Researcher: How does a small helical protein grip strands and loops where aromatic rings lie among polar and charged side chains? The target is a CzcE family metal-binding protein from an Oxalobacteraceae bacterium, and the binder has 85 residues.

Target: MAVDKETQALLSSRVKEPFGTTAPEAAAQRTITITPTTKYVNVERWEVVRFLVDGKSFTWNFYTLGTPIFEMAAIAPKDINVGKVVVYVQKPYFDPTLDS

Starting binder: SRRRLIREAKRTLKEERKEIERHKKLAEEIYGLRRLAYRLSLGNPRKRRMYRRIVERVREIATADPEELEKAKAELRKLIKELKA

The predicted pose of the binder on its target:
Amino acid sequence: MAVDKETQALLSSRVKEPFGTTAPEAAAQRTITITPTTKYVNVERWEVVRFLVDGKSFTWNFYTLGTPIFEMAAIAPKDINVGKVVVYVQKPYFDPTLDS
Amino acid sequence: SRRRLIREAKRTLKEERKEIERHKKLAEEIYGLRRLAYRLSLGNPRKRRMYRRIVERVREIATADPEELEKAKAELRKLIKELKA
Repeated sequence: MAVDKETQALLSSRVKEPFGTTAPEAAAQRTITITPTTKYVNVERWEVVRFLVDGKSFTWNFYTLGTPIFEMAAIAPKDINVGKVVVYVQKPYFDPTLDS
Repeated sequence: SRRRLIREAKRTLKEERKEIERHKKLAEEIYGLRRLAYRLSLGNPRKRRMYRRIVERVREIATADPEELEKAKAELRKLIKELKA
């Protein structure tokens, strides 16, 4: 049984990043500041959040598989030190009044 | 000794898991209270203003630790009682 390179890539692409995808800064719905004392962060599934860390930032779309709990280091750029912050992805909630 | 260090590491990991689970439960309760506030405020502009205060409070505690979450939960429960009145 041989799993060629192309088949392996297809299997990997079916399991997209379980923690979401990168997003442009302009898509951010809010900004959360991460400090050296920050241990936890709560976000919502399908939310686009800009994280501000010691003058640097990155923006993430929490298009996740379910509502995972994971270390922010799994999604942060390598040049941004987020320490051991734990991300809690919460159940999404639709509220049209918050979009305006 | 090496055995003592391994036991201390295992104990630390267990304590971290307990803290994560306590945080998870608290956060789930807080986000549940926000969802309840949304439903209680439908069709009432004054209550929608109260709901928006709750939304802002939940955003303010995005990075809160469990002690701060407990305090916020108590605040939100009080606001829920006002929404029900």

Modeller: All structures and outcomes here are predicted; none rests on a binding measurement. Each design mutates the reference, meaning the best binder so far, and is compared with it.

Researcher: Take His23→Leu/Ala62→Tyr. His23, in helix 1, lies against target Tyr40 and Tyr88 and hydrogen-bonds to target Asn42. Ala62, in a loop, bonds to that asparagine through its backbone.

Modeller: The pair is predicted to be very harmful, with no reliable placement on the target. Leucine cannot make histidine's hydrogen bond, and tyrosine may crowd the close backbone approach. Either could be responsible.

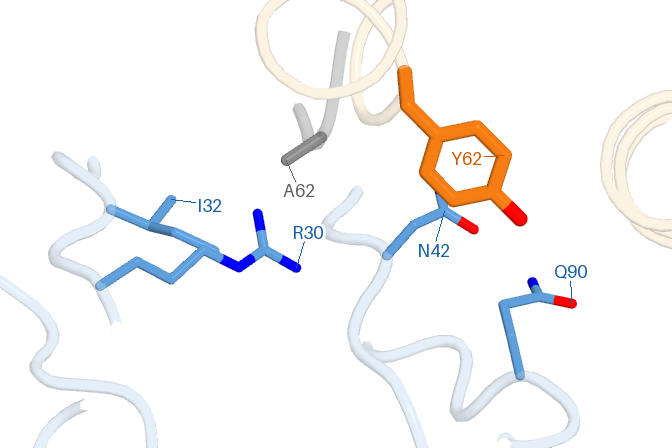
Ala62→Tyr overlaid on the earlier pose near target Arg30, Ile32, Asn42 and Gln90, with the old side chain gray, the new one orange and target residues blue. Dashes in these pictures mark polar contacts in a single prediction; the text goes by what most predictions agree on, which may be fewer bonds.

Researcher: What about Thr12→Ser/Arg77→Glu, in helices 1 and 3? Neither residue keeps a contact with the target.

Modeller: This design comes out ahead in the prediction and becomes the reference. The new residues also stay off the target, so contacts do not explain the gain.

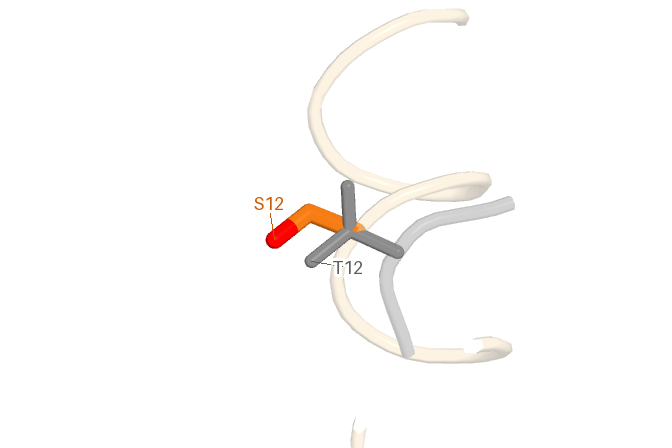
Thr12→Ser, with no target residue near enough to draw.

Researcher: And Lys24→Leu/Asn44→Asp? Lys24, in helix 1, rests on target Ile69 and Tyr88, while the binder's loop residue Asn44 has no lasting partner.

Modeller: It is predicted to bind far more weakly, and its position becomes uncertain. Lysine's flexible, charge-tipped chain may suit that patch better than branched leucine, though the aspartate could also matter.

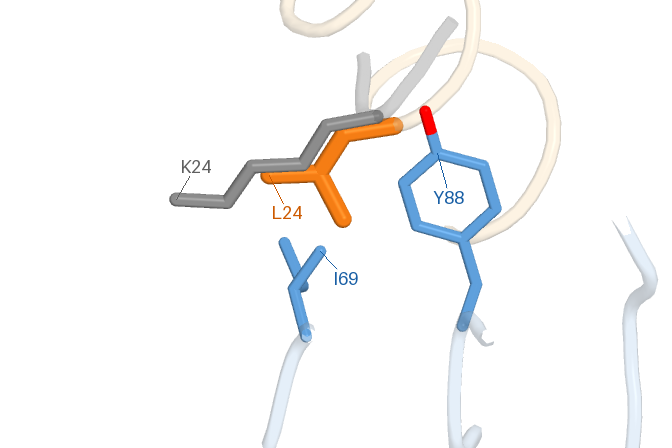
Lys24→Leu beside target Ile69 and Tyr88.

Researcher: Consider Glu28→Phe/Ala64→Phe. Glu28, in helix 1, grazes target Gln90, and loop residue Ala64 grazes target Tyr40.

Modeller: That falls far behind in the prediction, without a dependable docking arrangement. Light contact need not mean that there is a pocket for a ring to fill.

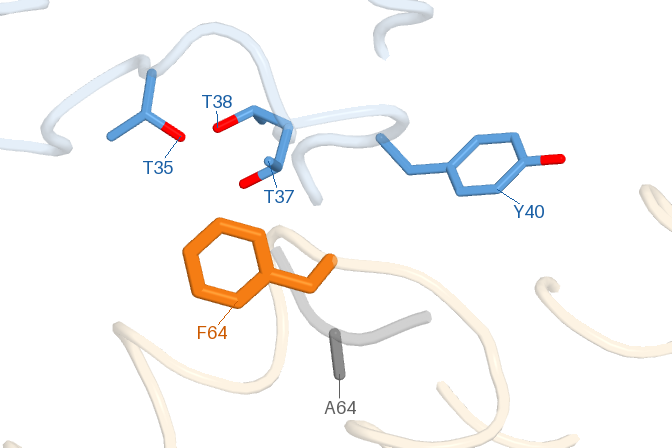
Ala64→Phe near target Thr35, Thr37, Thr38 and Tyr40.

Researcher: How does His23→Val/Glu28→Leu fare? In this reference, His23 leans on target Tyr40 and Tyr88, and Glu28 just reaches target Gln90.

Modeller: It is predicted to be strongly harmful. Both replacements keep those contacts, but binder Ala62 loses a backbone hydrogen bond to target Asn42. Perhaps the mutations disturb how the neighbouring loop sits.

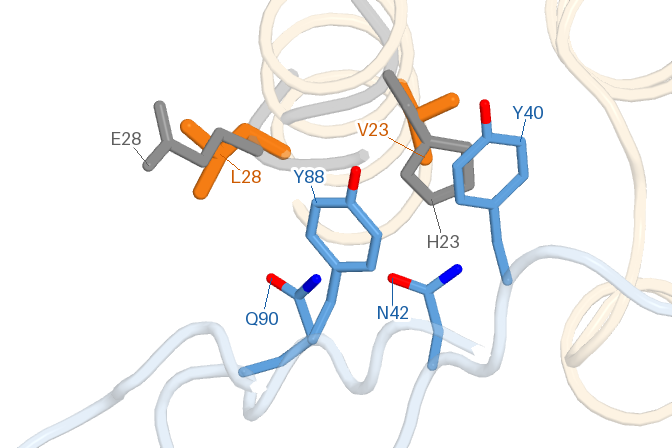
His23→Val/Glu28→Leu with target Tyr40, Asn42, Tyr88 and Gln90.

Researcher: Try Glu19→Ser/Thr63→Arg. Glu19, in helix 1, hydrogen-bonds to target Tyr40, and loop residue Thr63 nestles against target Thr38 and Val41.

Modeller: Predicted binding is much weaker, and no trustworthy complex emerges. Serine may be too short to reach the tyrosine, or arginine too large for threonine's place.

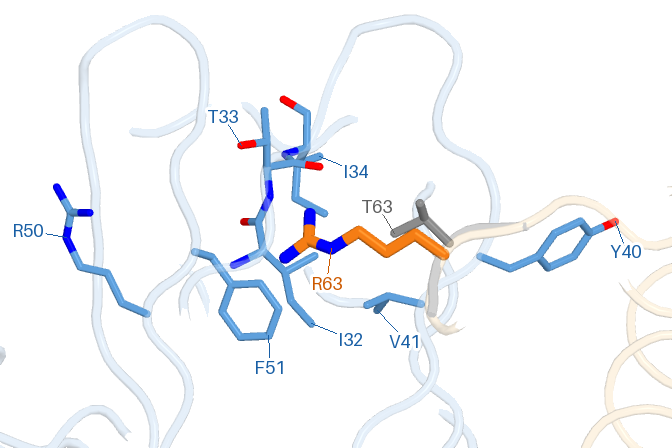
Thr63→Arg overlaid on the earlier pose, near target Ile32, Thr33, Ile34, Tyr40 and Val41.

Researcher: What of Ile20→Met/Arg46→Lys? Ile20, in helix 1, touches target Tyr88 and hydrogen-bonds to it through the backbone. Arg46, in helix 2, has no regular target contact.

Modeller: The design is predicted to bind more tightly, and both mutations enter the reference. Met20 lies against target Tyr40 instead, Lys46 stays clear, and binder Glu19 gains a salt bridge to target Lys39. Flexible methionine may let the helix settle toward that lysine, but neither mutation is isolated.

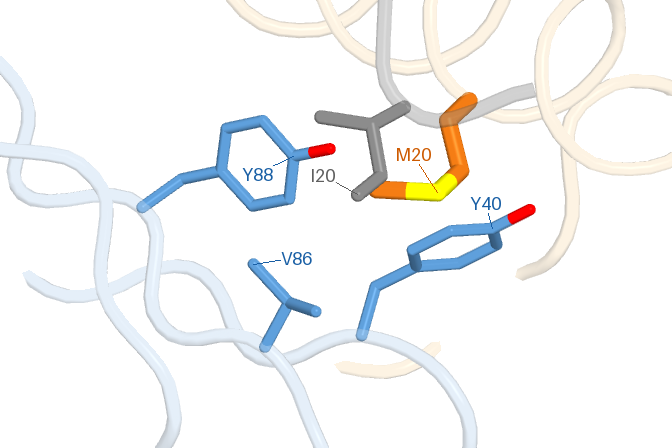
Ile20→Met near target Tyr40, Val86 and Tyr88.

Researcher: And Tyr31→Met/Arg35→Ala, both in helix 1? Tyr31 covers target Asn42 and Gln90. Arg35 runs along target Lys91, Pro92 and Tyr93, hydrogen-bonding to the lysine's backbone.

Modeller: They are predicted to be harmless, with no clear gain, so the reference stays. Met31 meets target Glu44 and Gln90, and Ala35 retains Tyr93. The binder shifts: its Glu19 loses the salt bridge, while its Lys24 gains hydrogen bonds to target Thr67. The new contacts may offset the losses.

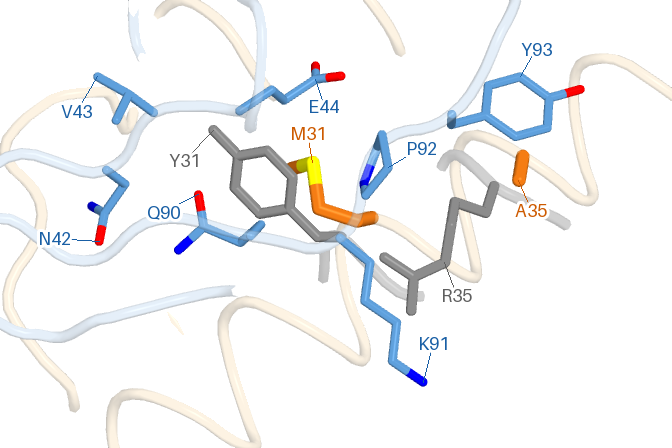
Tyr31→Met/Arg35→Ala with target Asn42, Glu44, Gln90, Lys91, Pro92 and Tyr93.

Researcher: Suppose we take Ala27→Val/Tyr31→Trp. Ala27, also in helix 1, brushes target Asn42 and Gln90, the residues under Tyr31.

Modeller: The prediction puts it far behind. Val27 contacts both more fully and Trp31 reaches target Glu44 and Gln90, but binder Arg35 and Thr63 lose their packing with target Lys91 and Val41, respectively. The added bulk may wedge neighbouring contacts apart.

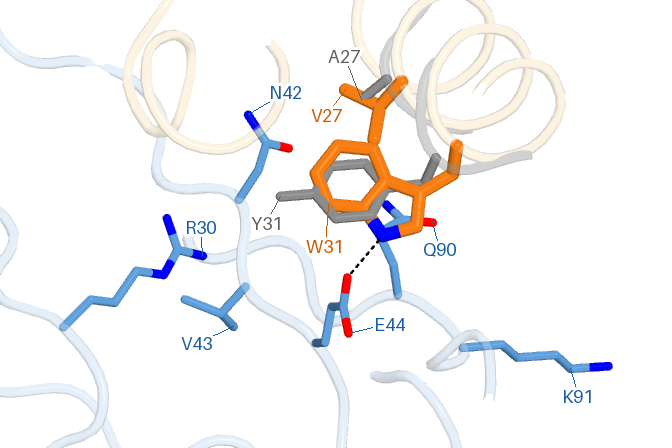
Ala27→Val/Tyr31→Trp near target Asn42, Glu44, Gln90 and Lys91.

Researcher: What happens with Lys24→Tyr/Arg34→Leu? Lys24 sits on target Ile69 and Tyr88. Arg34, in helix 1, forms a salt bridge with target Glu44 and touches target Tyr93.

Modeller: Binding is predicted to be far weaker, with the binder's placement unresolved. Leucine cannot pair with glutamate, and tyrosine may fit poorly where lysine lay. Either loss of a positive charge could contribute.

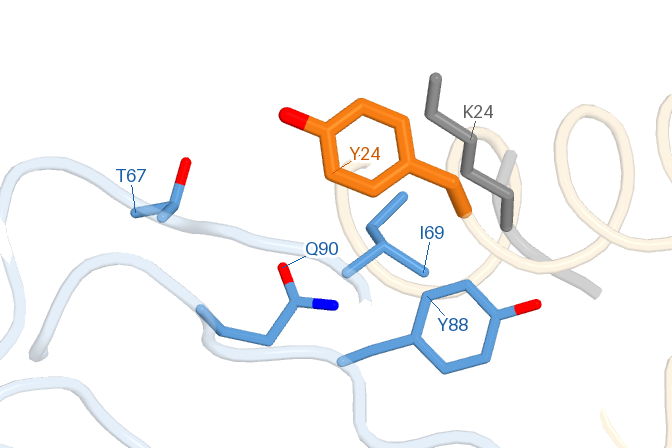
Lys24→Tyr beside target Thr67, Ile69, Tyr88 and Gln90.

Researcher: And Glu28→Thr/Ala64→Asn, where the originals only skim target Gln90 and Tyr40?

Modeller: This is predicted to be very harmful, leaving no credible bound arrangement. Polar replacements fare poorly, as aromatic ones did, so greasiness alone is an unlikely explanation. Glutamate may support the helix, or the loop may need a small residue.

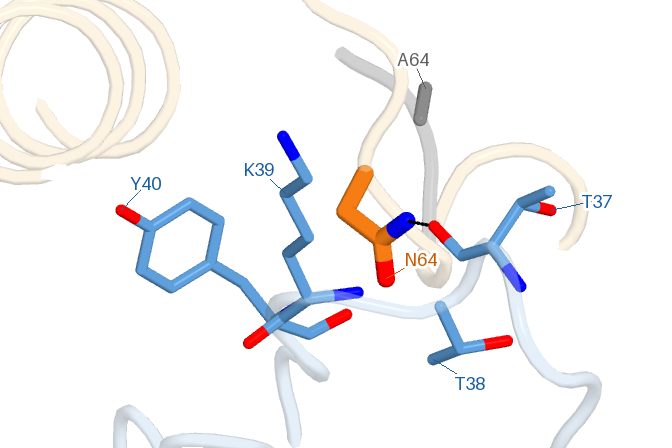
Ala64→Asn near target Thr37, Thr38, Lys39 and Tyr40.

Researcher: Consider Arg34→Tyr/Tyr51→Phe. Arg34 pairs with target Glu44 and touches target Tyr93, which Tyr51 only brushes from helix 2.

Modeller: It comes out far behind in the prediction. Both new rings meet target Tyr93, but the salt bridge disappears, and binder Glu19 and Tyr31 lose packing with target Tyr40 and Asn42, respectively. Aromatic contact seems a poor substitute for the charge pair.

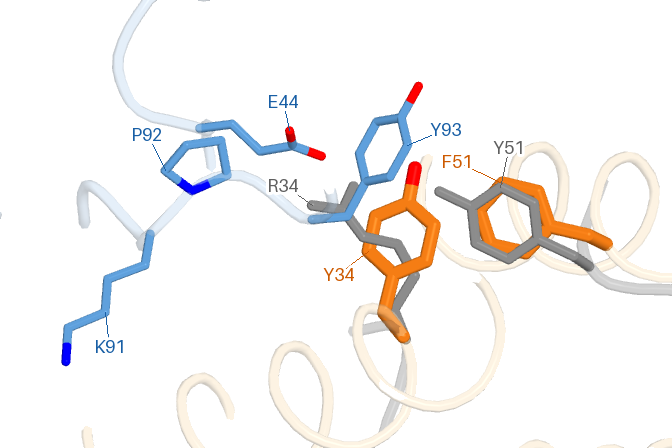
Arg34→Tyr/Tyr51→Phe with target Glu44, Lys91, Pro92 and Tyr93.

Researcher: How about Tyr31→Thr/Tyr38→Phe? Tyr31 lies over target Asn42 and Gln90, and Tyr38, further along helix 1, meets target Tyr93 and Phe94.

Modeller: The prediction is about level, so the reference stands. Thr31 hydrogen-bonds to target Gln90 and touches Lys91, while Phe38 keeps only Phe94. Binder Arg34 and Arg35 make new hydrogen bonds to the target backbone, possibly balancing the loss of binder Ala62's bond to Asn42 and Thr63's contact with Val41.

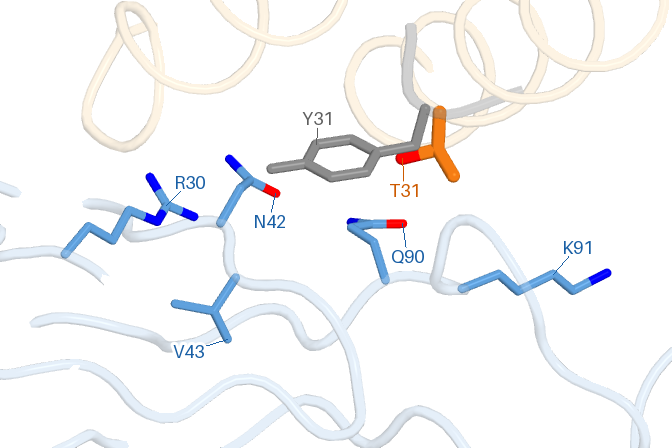
Tyr31→Thr near target Asn42, Gln90 and Lys91.

Researcher: Take His23→Ile/Arg35→Tyr. His23 touches target Tyr40 and Tyr88 and bonds to Asn42, while Arg35 follows the target loop from Lys91 to Tyr93.

Modeller: The design is predicted to bind much more weakly. Ile23 keeps the tyrosines without the hydrogen bond, Tyr35 keeps only target Tyr93, and the binder moves, breaking its Glu19 salt bridge. Alanine at 35 was tolerated amid a similar shift, which casts suspicion on isoleucine without clearing tyrosine.

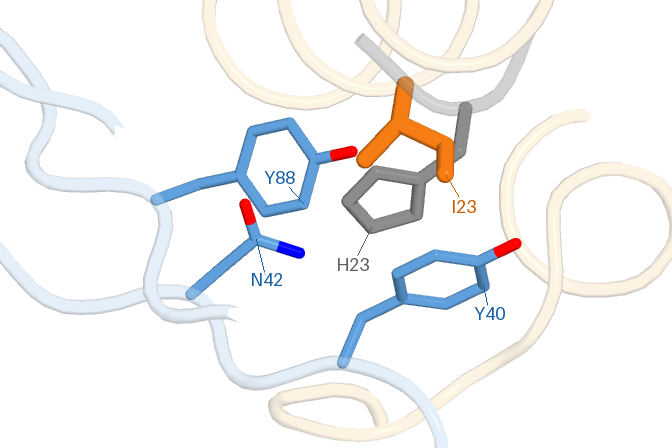
His23→Ile with target Tyr40, Asn42 and Tyr88.

Researcher: What about Glu19→Asp/Ala62→Ile? Glu19 engages target Lys39 and Tyr40, and Ala62's backbone bonds to target Asn42.

Modeller: The predicted harm is large, and the binder finds no convincing position. Aspartate keeps the charge but shortens the reach, while branched isoleucine may obstruct the backbone pairing.

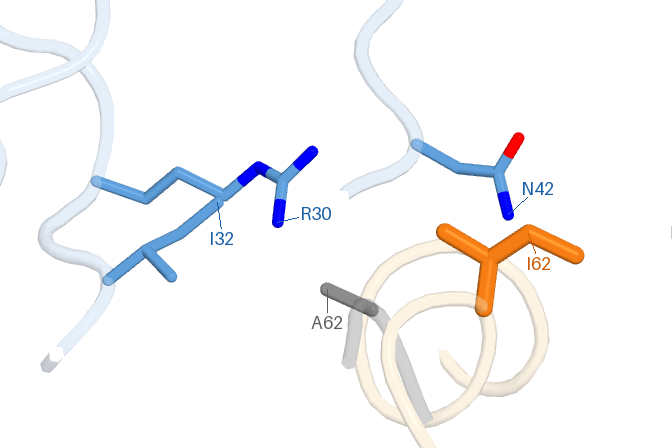
Ala62→Ile near target Arg30, Ile32 and Asn42.

Researcher: And Met20→Trp/His23→Leu? Both originals touch target Tyr40, and His23 also engages target Tyr88 and Asn42.

Modeller: This lands far behind in the prediction, with no dependable binding geometry. Tryptophan may crowd the tyrosines, and leucine again removes a polar ring that seems suited to this partly aromatic, partly polar spot.

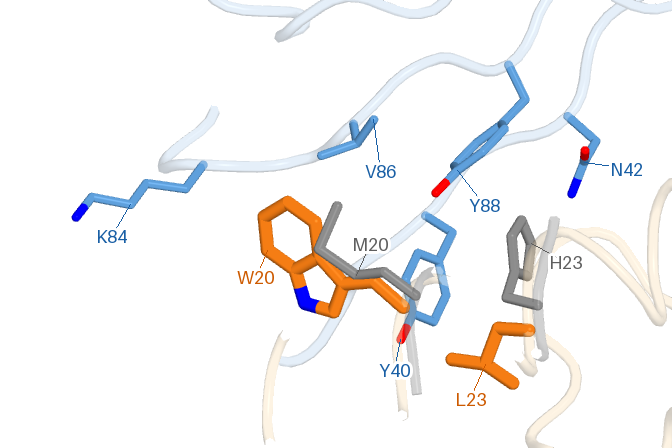
Met20→Trp/His23→Leu overlaid on the earlier pose, near target Tyr40, Asn42, Val86 and Tyr88.

Researcher: Consider Met20→Glu/Arg52→Glu. Met20 rests against target Tyr40, and Arg52, in helix 2, has no persistent target contact.

Modeller: The pair is predicted to be helpful and becomes the reference. Glu20 only grazes target Tyr40 and Tyr88, and Glu52 stays off the target, so direct contacts do not account for it. Reducing the binder's large positive charge might help.

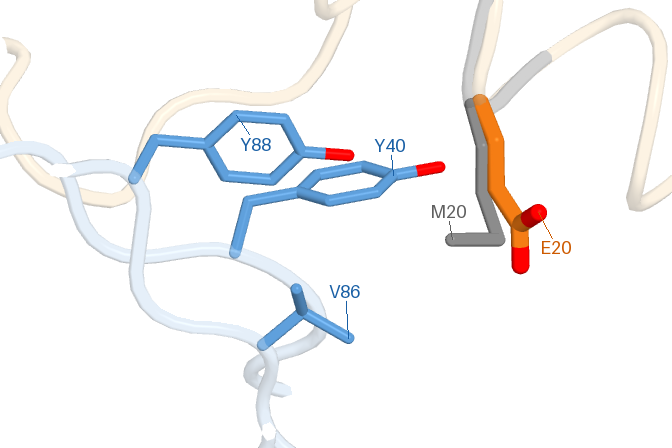
Met20→Glu near target Tyr40, Val86 and Tyr88.

Researcher: Which design is best overall?

Modeller: That one, carrying Thr12→Ser/Ile20→Glu/Arg46→Lys/Arg52→Glu/Arg77→Glu relative to the start. It comes out far ahead of the starting binder in the prediction, with a confidently modelled interface.

Final binder: SRRRLIREAKRSLKEERKEEERHKKLAEEIYGLRRLAYRLSLGNPKKRRMYERIVERVREIATADPEELEKAKAELEKLIKELKA

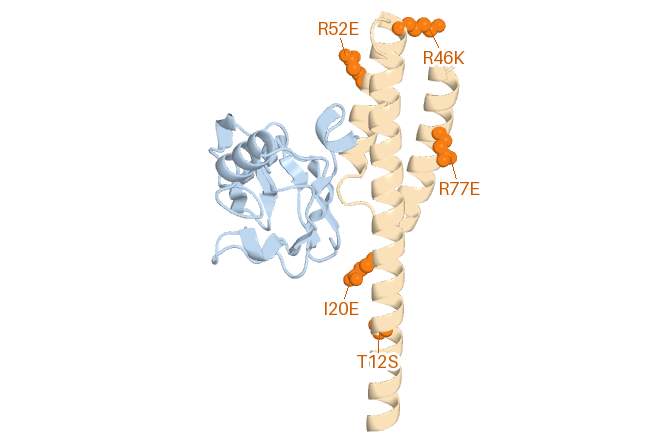
The whole final complex, with the target pale blue, the binder pale orange and side chains that differ from the start as orange spheres.

Researcher: So what does this target want from a binder?

Modeller: The predictions favor keeping a mixed polar and aromatic interface, though paired mutations leave individual roles inferred. On helix 1, that means a long acidic residue at 19 for target Lys39 and Tyr40, and histidine at 23 for target Tyr40, Tyr88 and Asn42. They also favor lysine at 24 against target Ile69 and Tyr88, and arginine at 34 for target Glu44. In the binder loop, they favor small residues, with Ala62's backbone bonded to target Asn42 and Thr63 against target Thr38 and Val41.

Binder positions 31, 35 and 38 contact the target stretch from Gln90 to Phe94 but tolerate some substitutions, and position 20 need not be hydrophobic. The gains come from mutations at the rim or away from the interface. The predictions argue against hydrophobic replacements for His23, Lys24 or Arg34, shortening Glu19, enlarging residues 62 to 64, adding bulk at 27 and 31 together, and assuming that a light contact such as Glu28's is dispensable.